# Designing a minibinder against TsaE

How can a small protein grip a surface that mixes acidic side chains, tyrosine rings and exposed loop backbone? Each offers a different kind of contact, and any polar group that gets buried needs a partner to replace the water it loses. This site lies on TsaE, a tRNA threonylcarbamoyladenosine biosynthesis protein from Flavobacteriales. All structures and outcomes here are computer predictions, and none has been measured.

The target sequence, possibly a single domain, is: MEIVIGELSELKAKVTQIIKELPQGLIVVDGAMGAGKTTLIAEICRQLDVTDEPMSPTYPIINEYYSSSYGSIYHIDCYRLESEAEAQNIGMEDYLYSGSYCFVEWADNIKKLLPDNYVRVIVQARENIRIITIDK

The starting binder, 83 residues long, is: MLSKEELIELGKELMDELVEKYAKDKNIKIEEPAPYRPIPNGEDILYVTQPVQSKDYFITFMVKIIQDGDELTITPKVKEVKK

A model of the two together, with the target as the first chain:
């Protein structure tokens, strides 16, 4: 499935459409640096009823948010992860396998830890638009 | 060695035991249980998860099973988040 976001003002409406395709569970969000992955995840989290701001100025590897509708929602950014051993030592598998909404950026850095199946969201930037592809 | 299907059935049985023991030990009522979610990583690693609720908590029960030849390593886990 492919969804086009032509400008930032469309983000909220398009994310409402995207969420219908995102079952609760592990969701890997792929895309180049600056493609808009974090912005997309933040808006998804807002529409999943998280009670705090979805992002902070400092991103730890694992962010946990509370949702009144879903309980814990996780956002994991593996960009600065030094090794898969580090991921195991901090217990990342517990989040990946929780069955909660778990959004992972830069998941190539933890390939061996990923379950066999997960939803993949690909964010591509082209000029002033974003193309969102959902692979189930 | 157990098949993936056999591991899943074992995981569900262990999950039921975990949930019953937890509810009894904490003296709480588990509200409508969610379906089991088997989440495999290859042939040798399986998580079975079950998100549930009580009056005051969202609760995730997990059972990790690692199969290494004839050996099984079984690790139960429980995470609570106050509503």
């Amino acid at each position: 499935m492919e969804i086009v976001i032509g400008e930032l003002s469309e983000l909220k409406a398009k994310v409402t459409q995207i969420i219908k395709e995102l079952p609760q569970g592990l969701i890997v969000v792929d895309g180049a640096m600056g493609a808009g992955k974090t912005t997309l995840i933040a808006e998804i989290c807002r529409q999943l009823d998280v009670t705090d701001e979805p992002m902070s100025p400092t991103y730890p590897i694992i962010n946990e948010y509370y949702s009144s509708s879903y309980g814990s929602i996780y956002h994991i950014d593996c960009y600065r992860l030094e090794s898969e051993a580090e991921a195991q030592n901090i217990g990342m598998e517990d989040y990946l396998y929780s069955g909660s909404y778990c959004f992972v950026e830069w998941a190539d850095n933890i390939k061996k830890l990923l379950p066999d199946n997960y939803v993949r969201v690909i964010v591509q930037a082209r000029e002033n638009i974003r193309i969102i592809t959902i692979d189930k | 060695m157990l098949s993936k299907e056999e591991l899943i059935e074992l995981g569900k049985e262990l999950m039921d035991e975990l949930v019953e023991k937890y509810a009894k030990d904490k003296n709480i009522k588990i509200e409508e249980p969610a379906p089991y979610r088997p989440i495999p990583n290859g042939e040798d690693i399986l998580y079975v998860t079950q998100p549930v609720q009580s009056k005051d908590y969202f609760i995730t029960f997990m059972v990790k099973i690692i199969q290494d030849g004839d050996e099984l390593t079984i690790t139960p886990k429980v995470k609570e988040v106050k509503k």

The binder meets the target mainly through four strands. The first runs past the target loop that ends at D116, the second and third cover the helix carrying E93, D94 and Y97, and the third and fourth reach the target strand bearing E64 and Y66. Each candidate is made from the current lead and compared with it.

## The second and fourth strands

What happens with V to H at position 81, where the binder's valine rests against target Y66? The candidate ranks lower than the starting design. The histidine hydrogen bonds to target E64 but gives up Y66, while binder K79 gains a hydrogen bond to target Y95. These polar contacts apparently do not repay the lost nonpolar packing.

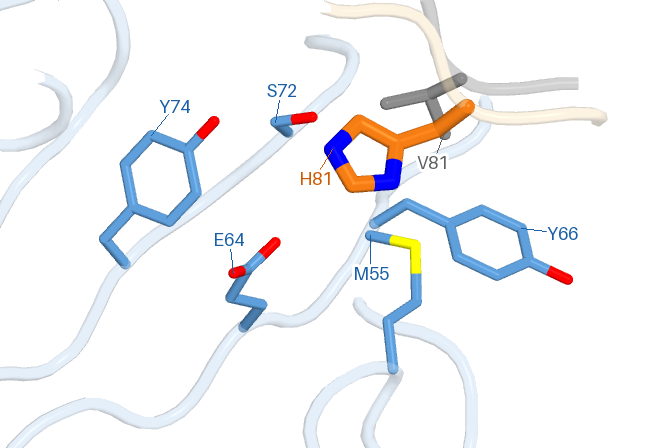
V to H at position 81 near target E64 and Y66, with the old side chain gray, the new one orange and target residues blue. Here and below, any dashes link polar atoms that lie close in one sampled model; the text counts only contacts that most of the models share.

Binder Y47 lies against target Y97, so how does another ring fare, with Y to H at position 47? It scores below the current lead. Histidine still touches Y97, but binder M62 loses contact with target D94. A smaller, more polar ring probably fills this part of the interface less well.

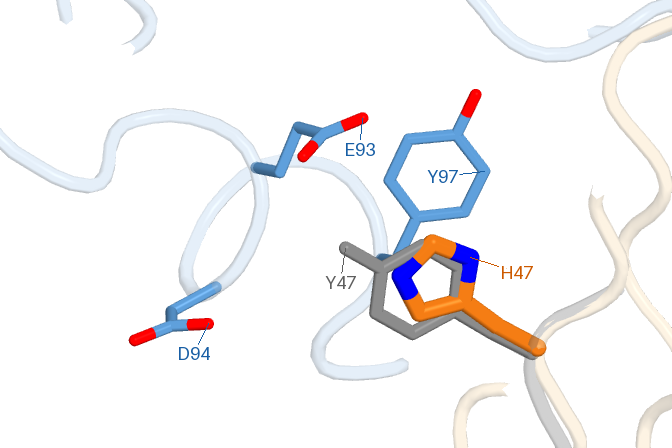
Y to H at position 47, beside target E93, D94 and Y97.

## The first strand and its neighbors

The next candidate combines M to I at position 15, N to R at position 41 and D to N at position 70. Of the old residues only N41 steadily touches the target, hydrogen bonding to Y97 and to the backbone of K112 and L114. What does the combination do?

It is predicted to stabilize the complex and becomes the current lead. R41 keeps a hydrogen bond to target Y97, forms a salt bridge with E93, bonds to the L113 backbone and packs against Y97, L113 and L114. Arginine suits such a spot, with a long stem for packing and a charged tip that donates hydrogen bonds. Binder I15 and N70 make no steady contact, so R41 is the likeliest contributor, though the changes are not tested separately.

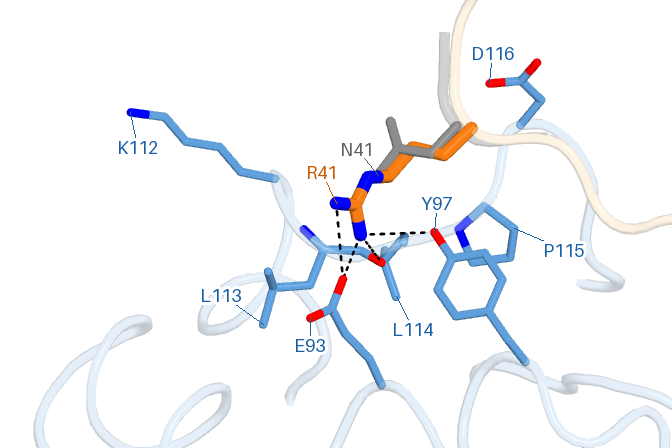
N to R at position 41, among target E93, Y97, K112, L113 and L114.

What about I to Y at position 39, Y to M at position 47 and V to L at position 81 together? In the lead, I39 touches target Y97 and P115, Y47 touches Y97, and V81 touches M55 and Y66. This candidate ranks lower. Y39 keeps the old partners and adds target L26, including a backbone hydrogen bond; M47 stays on Y97; and L81 meets Y66, G71 and S72. However, binder R41 stops packing on Y97 and binder M62 leaves D94. Gains at the edges may come at the center's expense, but no single change can be blamed.

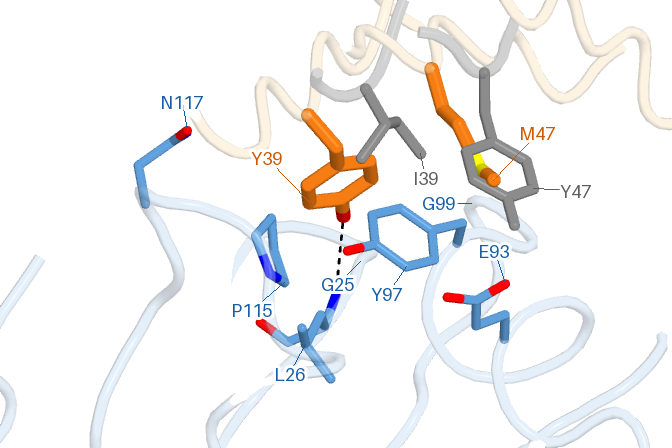
I to Y at position 39 and Y to M at position 47, with target L26, E93, Y97 and P115.

## Around the acidic side chains

Binder Y47 packs against target Y97, close to the acidic E93. How does Y to R at position 47 turn out? The candidate scores far below the lead, and the model cannot place it on the target with confidence. There are no reliable new contacts to read, but a flexible, charged chain may be a poor substitute for a flat ring, even near an acid.

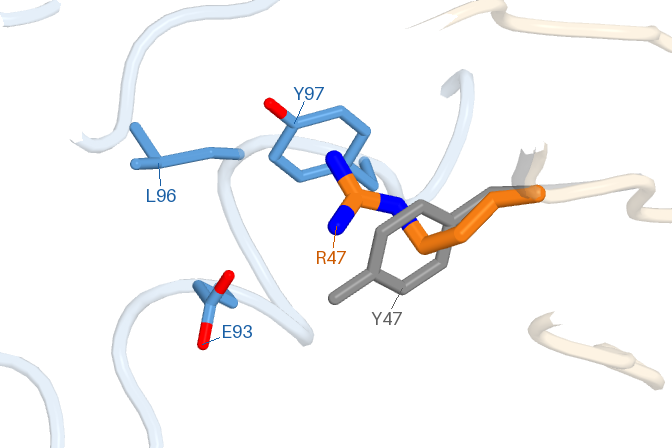
Y to R at position 47, laid onto the earlier design's pose near target E93, L96 and Y97.

Binder K77 both packs against target D94 and forms a salt bridge with it. What follows from K to F at position 77? The change is predicted to destabilize the complex. Phenylalanine still touches D94 but cannot pair with its charge, which suggests that contact alone is not enough here.

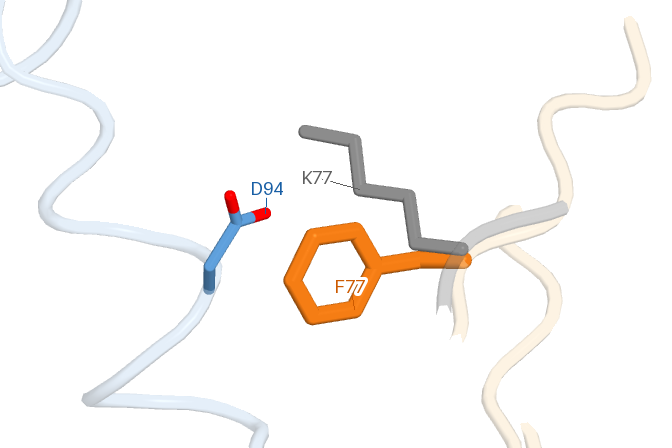
K to F at position 77, next to target D94.

And K to N at position 79, where the binder's lysine pairs with target E64 and leans on Y74? This candidate ranks far lower. The short, neutral asparagine only grazes Y74, and the salt bridge is gone. Binder R41 also loses its hydrogen bond to target Y97, and binder M62 its contact with S98. Both reach and charge probably matter, and the disturbance seems to spread.

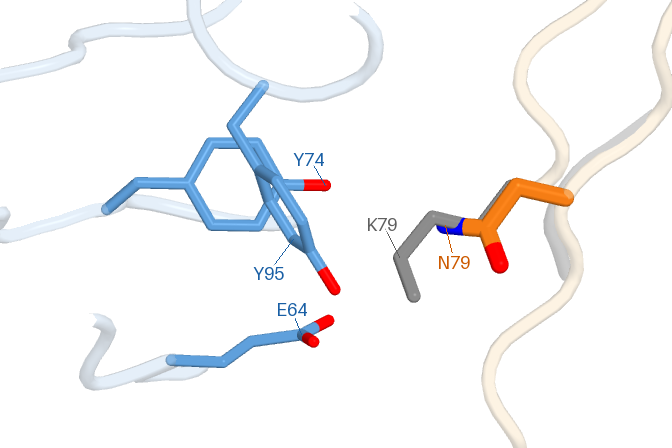
K to N at position 79, with target E64, Y74 and Y95.

Binder R41 links target E93, Y97, L113 and L114. What does R to E at position 41 do? The complex is predicted to be strongly destabilized, and no trustworthy binding arrangement emerges. Glutamate would likely repel E93, and it cannot donate hydrogen bonds to backbone carbonyls as arginine and asparagine can.

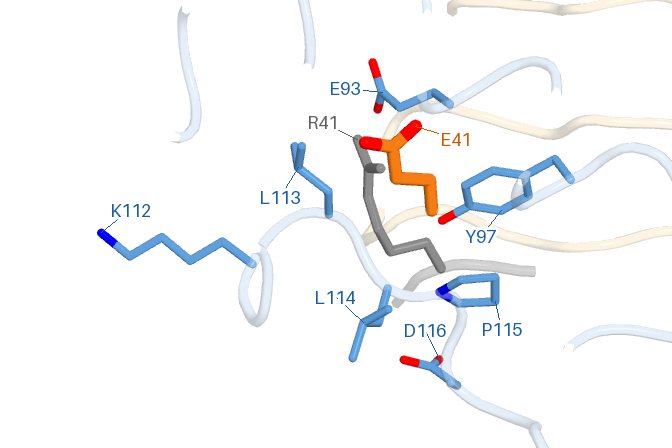
R to E at position 41, near target E93, Y97 and L113.

How does the same side chain fare with Y to E at position 47, replacing the ring that lies on target Y97? It scores far below the lead, again without a dependable placement. Repulsion from E93 may contribute, but arginine also does badly here, so the simpler inference is that this position prefers a large, uncharged ring.

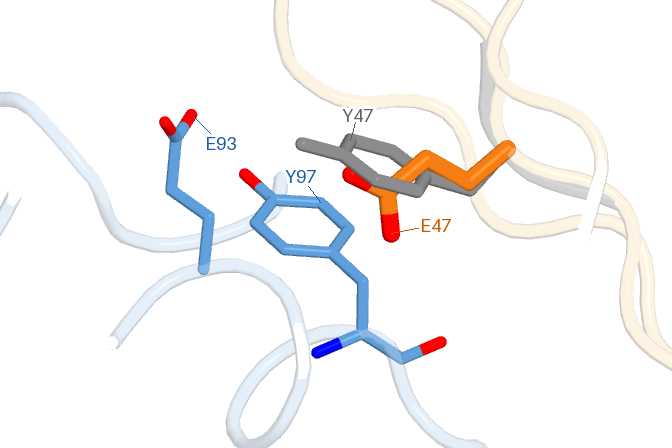
Y to E at position 47, laid onto the earlier design's pose beside target E93 and Y97.

## The middle strands and the target's loops

Binder I45 has no steady contact with the target. What comes of I to V at position 45? The candidate ranks higher and takes over as the current lead. Valine makes no steady contact either, but nearby binder Y47 now packs against target E93 and hydrogen bonds to D94. Trimming a methyl group may let the neighbors settle differently, although the contacts give only this indirect hint.

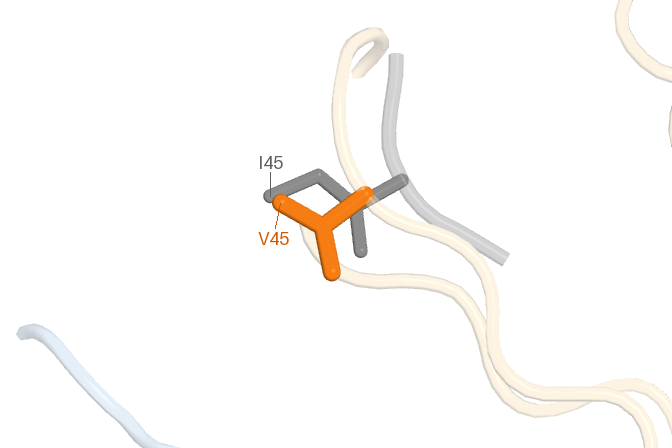
I to V at position 45, with no target residue close enough to be drawn.

Binder F58 nestles against target Y66, S69, Y70 and G71. What is the effect of one added hydroxyl, with F to Y at position 58? It is predicted to destabilize the complex greatly. Of those partners the tyrosine retains only G71, and contacts shift around binder Y47 and M62 as well. The hydroxyl probably finds neither room nor a partner, pushing the ring out of place.

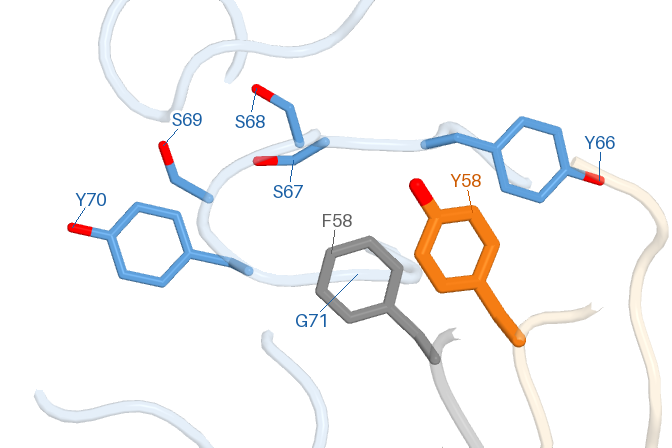
F to Y at position 58, beside the target stretch from Y66 to G71.

Binder P51, in the second strand, makes no steady target contact. Where does P to H at position 51 leave the design? It scores above the lead and replaces it. The histidine hydrogen bonds to the backbone of target S98 and packs against G99 and S100. Binder M62 gains contact with Y97, while binder Y47 loses its bond to D94. The gain plausibly comes from engaging more of this loop, and removing proline may also suit the strand.

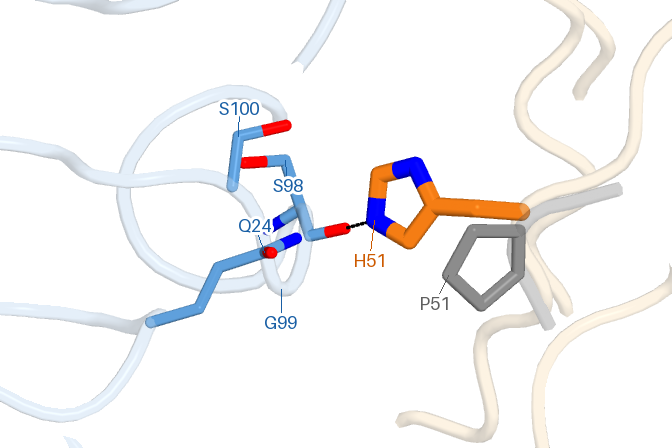
P to H at position 51, with target Q24, S98, G99 and S100.

## The region around E93 and Y97

Consider R to W at position 41, G to F at position 42 and K to N at position 64. Binder R41 and K64 both form salt bridges with target E93, R41 also holds Y97, L113 and L114, and the G42 backbone bonds to D116. How does this set compare? It ranks far lower, and the model finds no convincing way to dock it. E93 loses its charged partners, and bulky rings may crowd the target loop, but these effects cannot be separated.

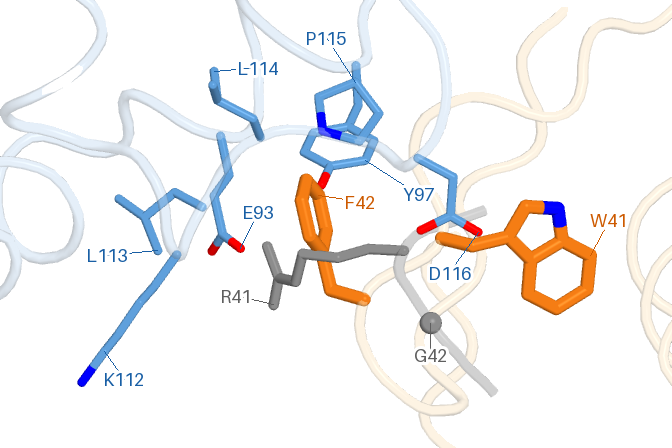
R to W at position 41 and G to F at position 42, laid onto the earlier design's pose near target E93, Y97 and K112 to D116.

What of R to K at position 41, K to S at position 64 and K to R at position 79? The first two old residues pair with target E93, and the third with target E64. The candidate scores below the lead. K41 packs on target Y97 and bonds to the K112 backbone, S64 makes no steady contact, and R79 packs on target Y95. None forms a salt bridge, which suggests that a positive charge must also be well positioned, though the share of each change is unknown.

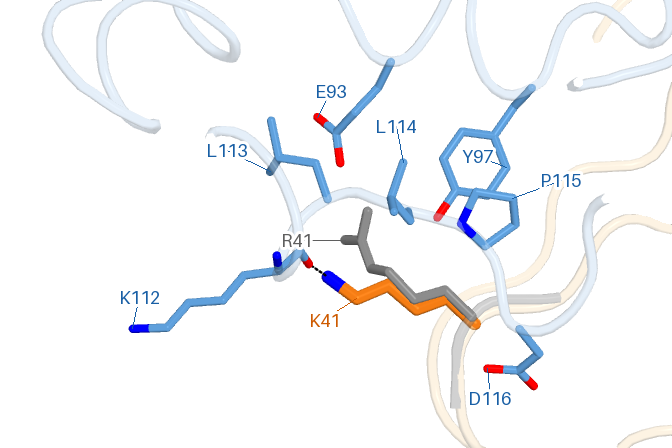
R to K at position 41, among target E93, Y97, K112 and L113.

Binder M62 spreads across target D94, Y97 and S98. How does M to F at position 62 alter the picture? It is predicted to destabilize the complex. Phenylalanine touches only S98, probably because a rigid ring cannot follow the surface as flexible methionine does.

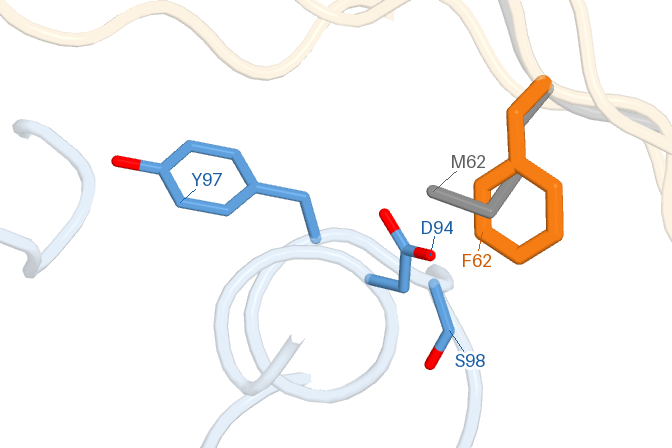
M to F at position 62, with target D94, Y97 and S98.

## A binder loop

What happens with I to K at position 30, a loop residue with no steady target contact? The candidate ranks about level with the lead, which stays in place. Lysine makes no steady contact either. Elsewhere, binder H51 gains a hydrogen bond to target S100 and binder R37 loses one to the G99 backbone, among other shifts that appear to balance out.

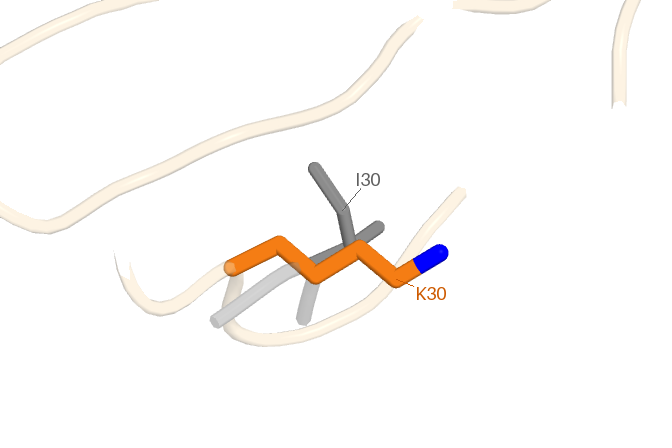
I to K at position 30, with no target residue near enough to be drawn.

## The whole interface

The best design carries M to I at position 15, N to R at position 41, I to V at position 45, P to H at position 51 and D to N at position 70. It ranks far higher than the starting binder, and its interface is predicted with confidence.

Its sequence is: MLSKEELIELGKELIDELVEKYAKDKNIKIEEPAPYRPIPRGEDVLYVTQHVQSKDYFITFMVKIIQDGNELTITPKVKEVKK

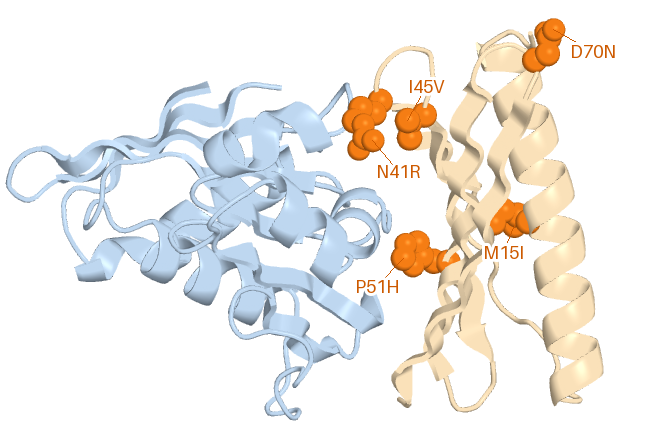
The final complex, with the target pale blue, the binder pale orange and side chains that differ from the start as orange spheres.

The predictions favor a binder that surrounds target Y97 with well-fitted side chains: isoleucine at position 39, tyrosine at 47, flexible methionine at 62 and arginine at 41, which also reaches target E93 and L113. Lysines at binder positions 64, 77 and 79 pair with target E93, D94 and E64 respectively. Nonpolar F58 and V81 on the binder cover target Y70 and Y66. Binder R37, P40, G42 and H51 hold the target's loops through hydrogen bonds involving backbone, and valine is favored over isoleucine at position 45, just off the contact surface.

The same predictions argue against an acid at binder position 41, either charge at 47, a hydroxyl on the ring at 58, a rigid ring at 62 and histidine at 81. They also disfavor giving up the salt bridges at 77 and 79. On this surface, a new contact is most promising when it leaves the existing packing and charge pairs intact.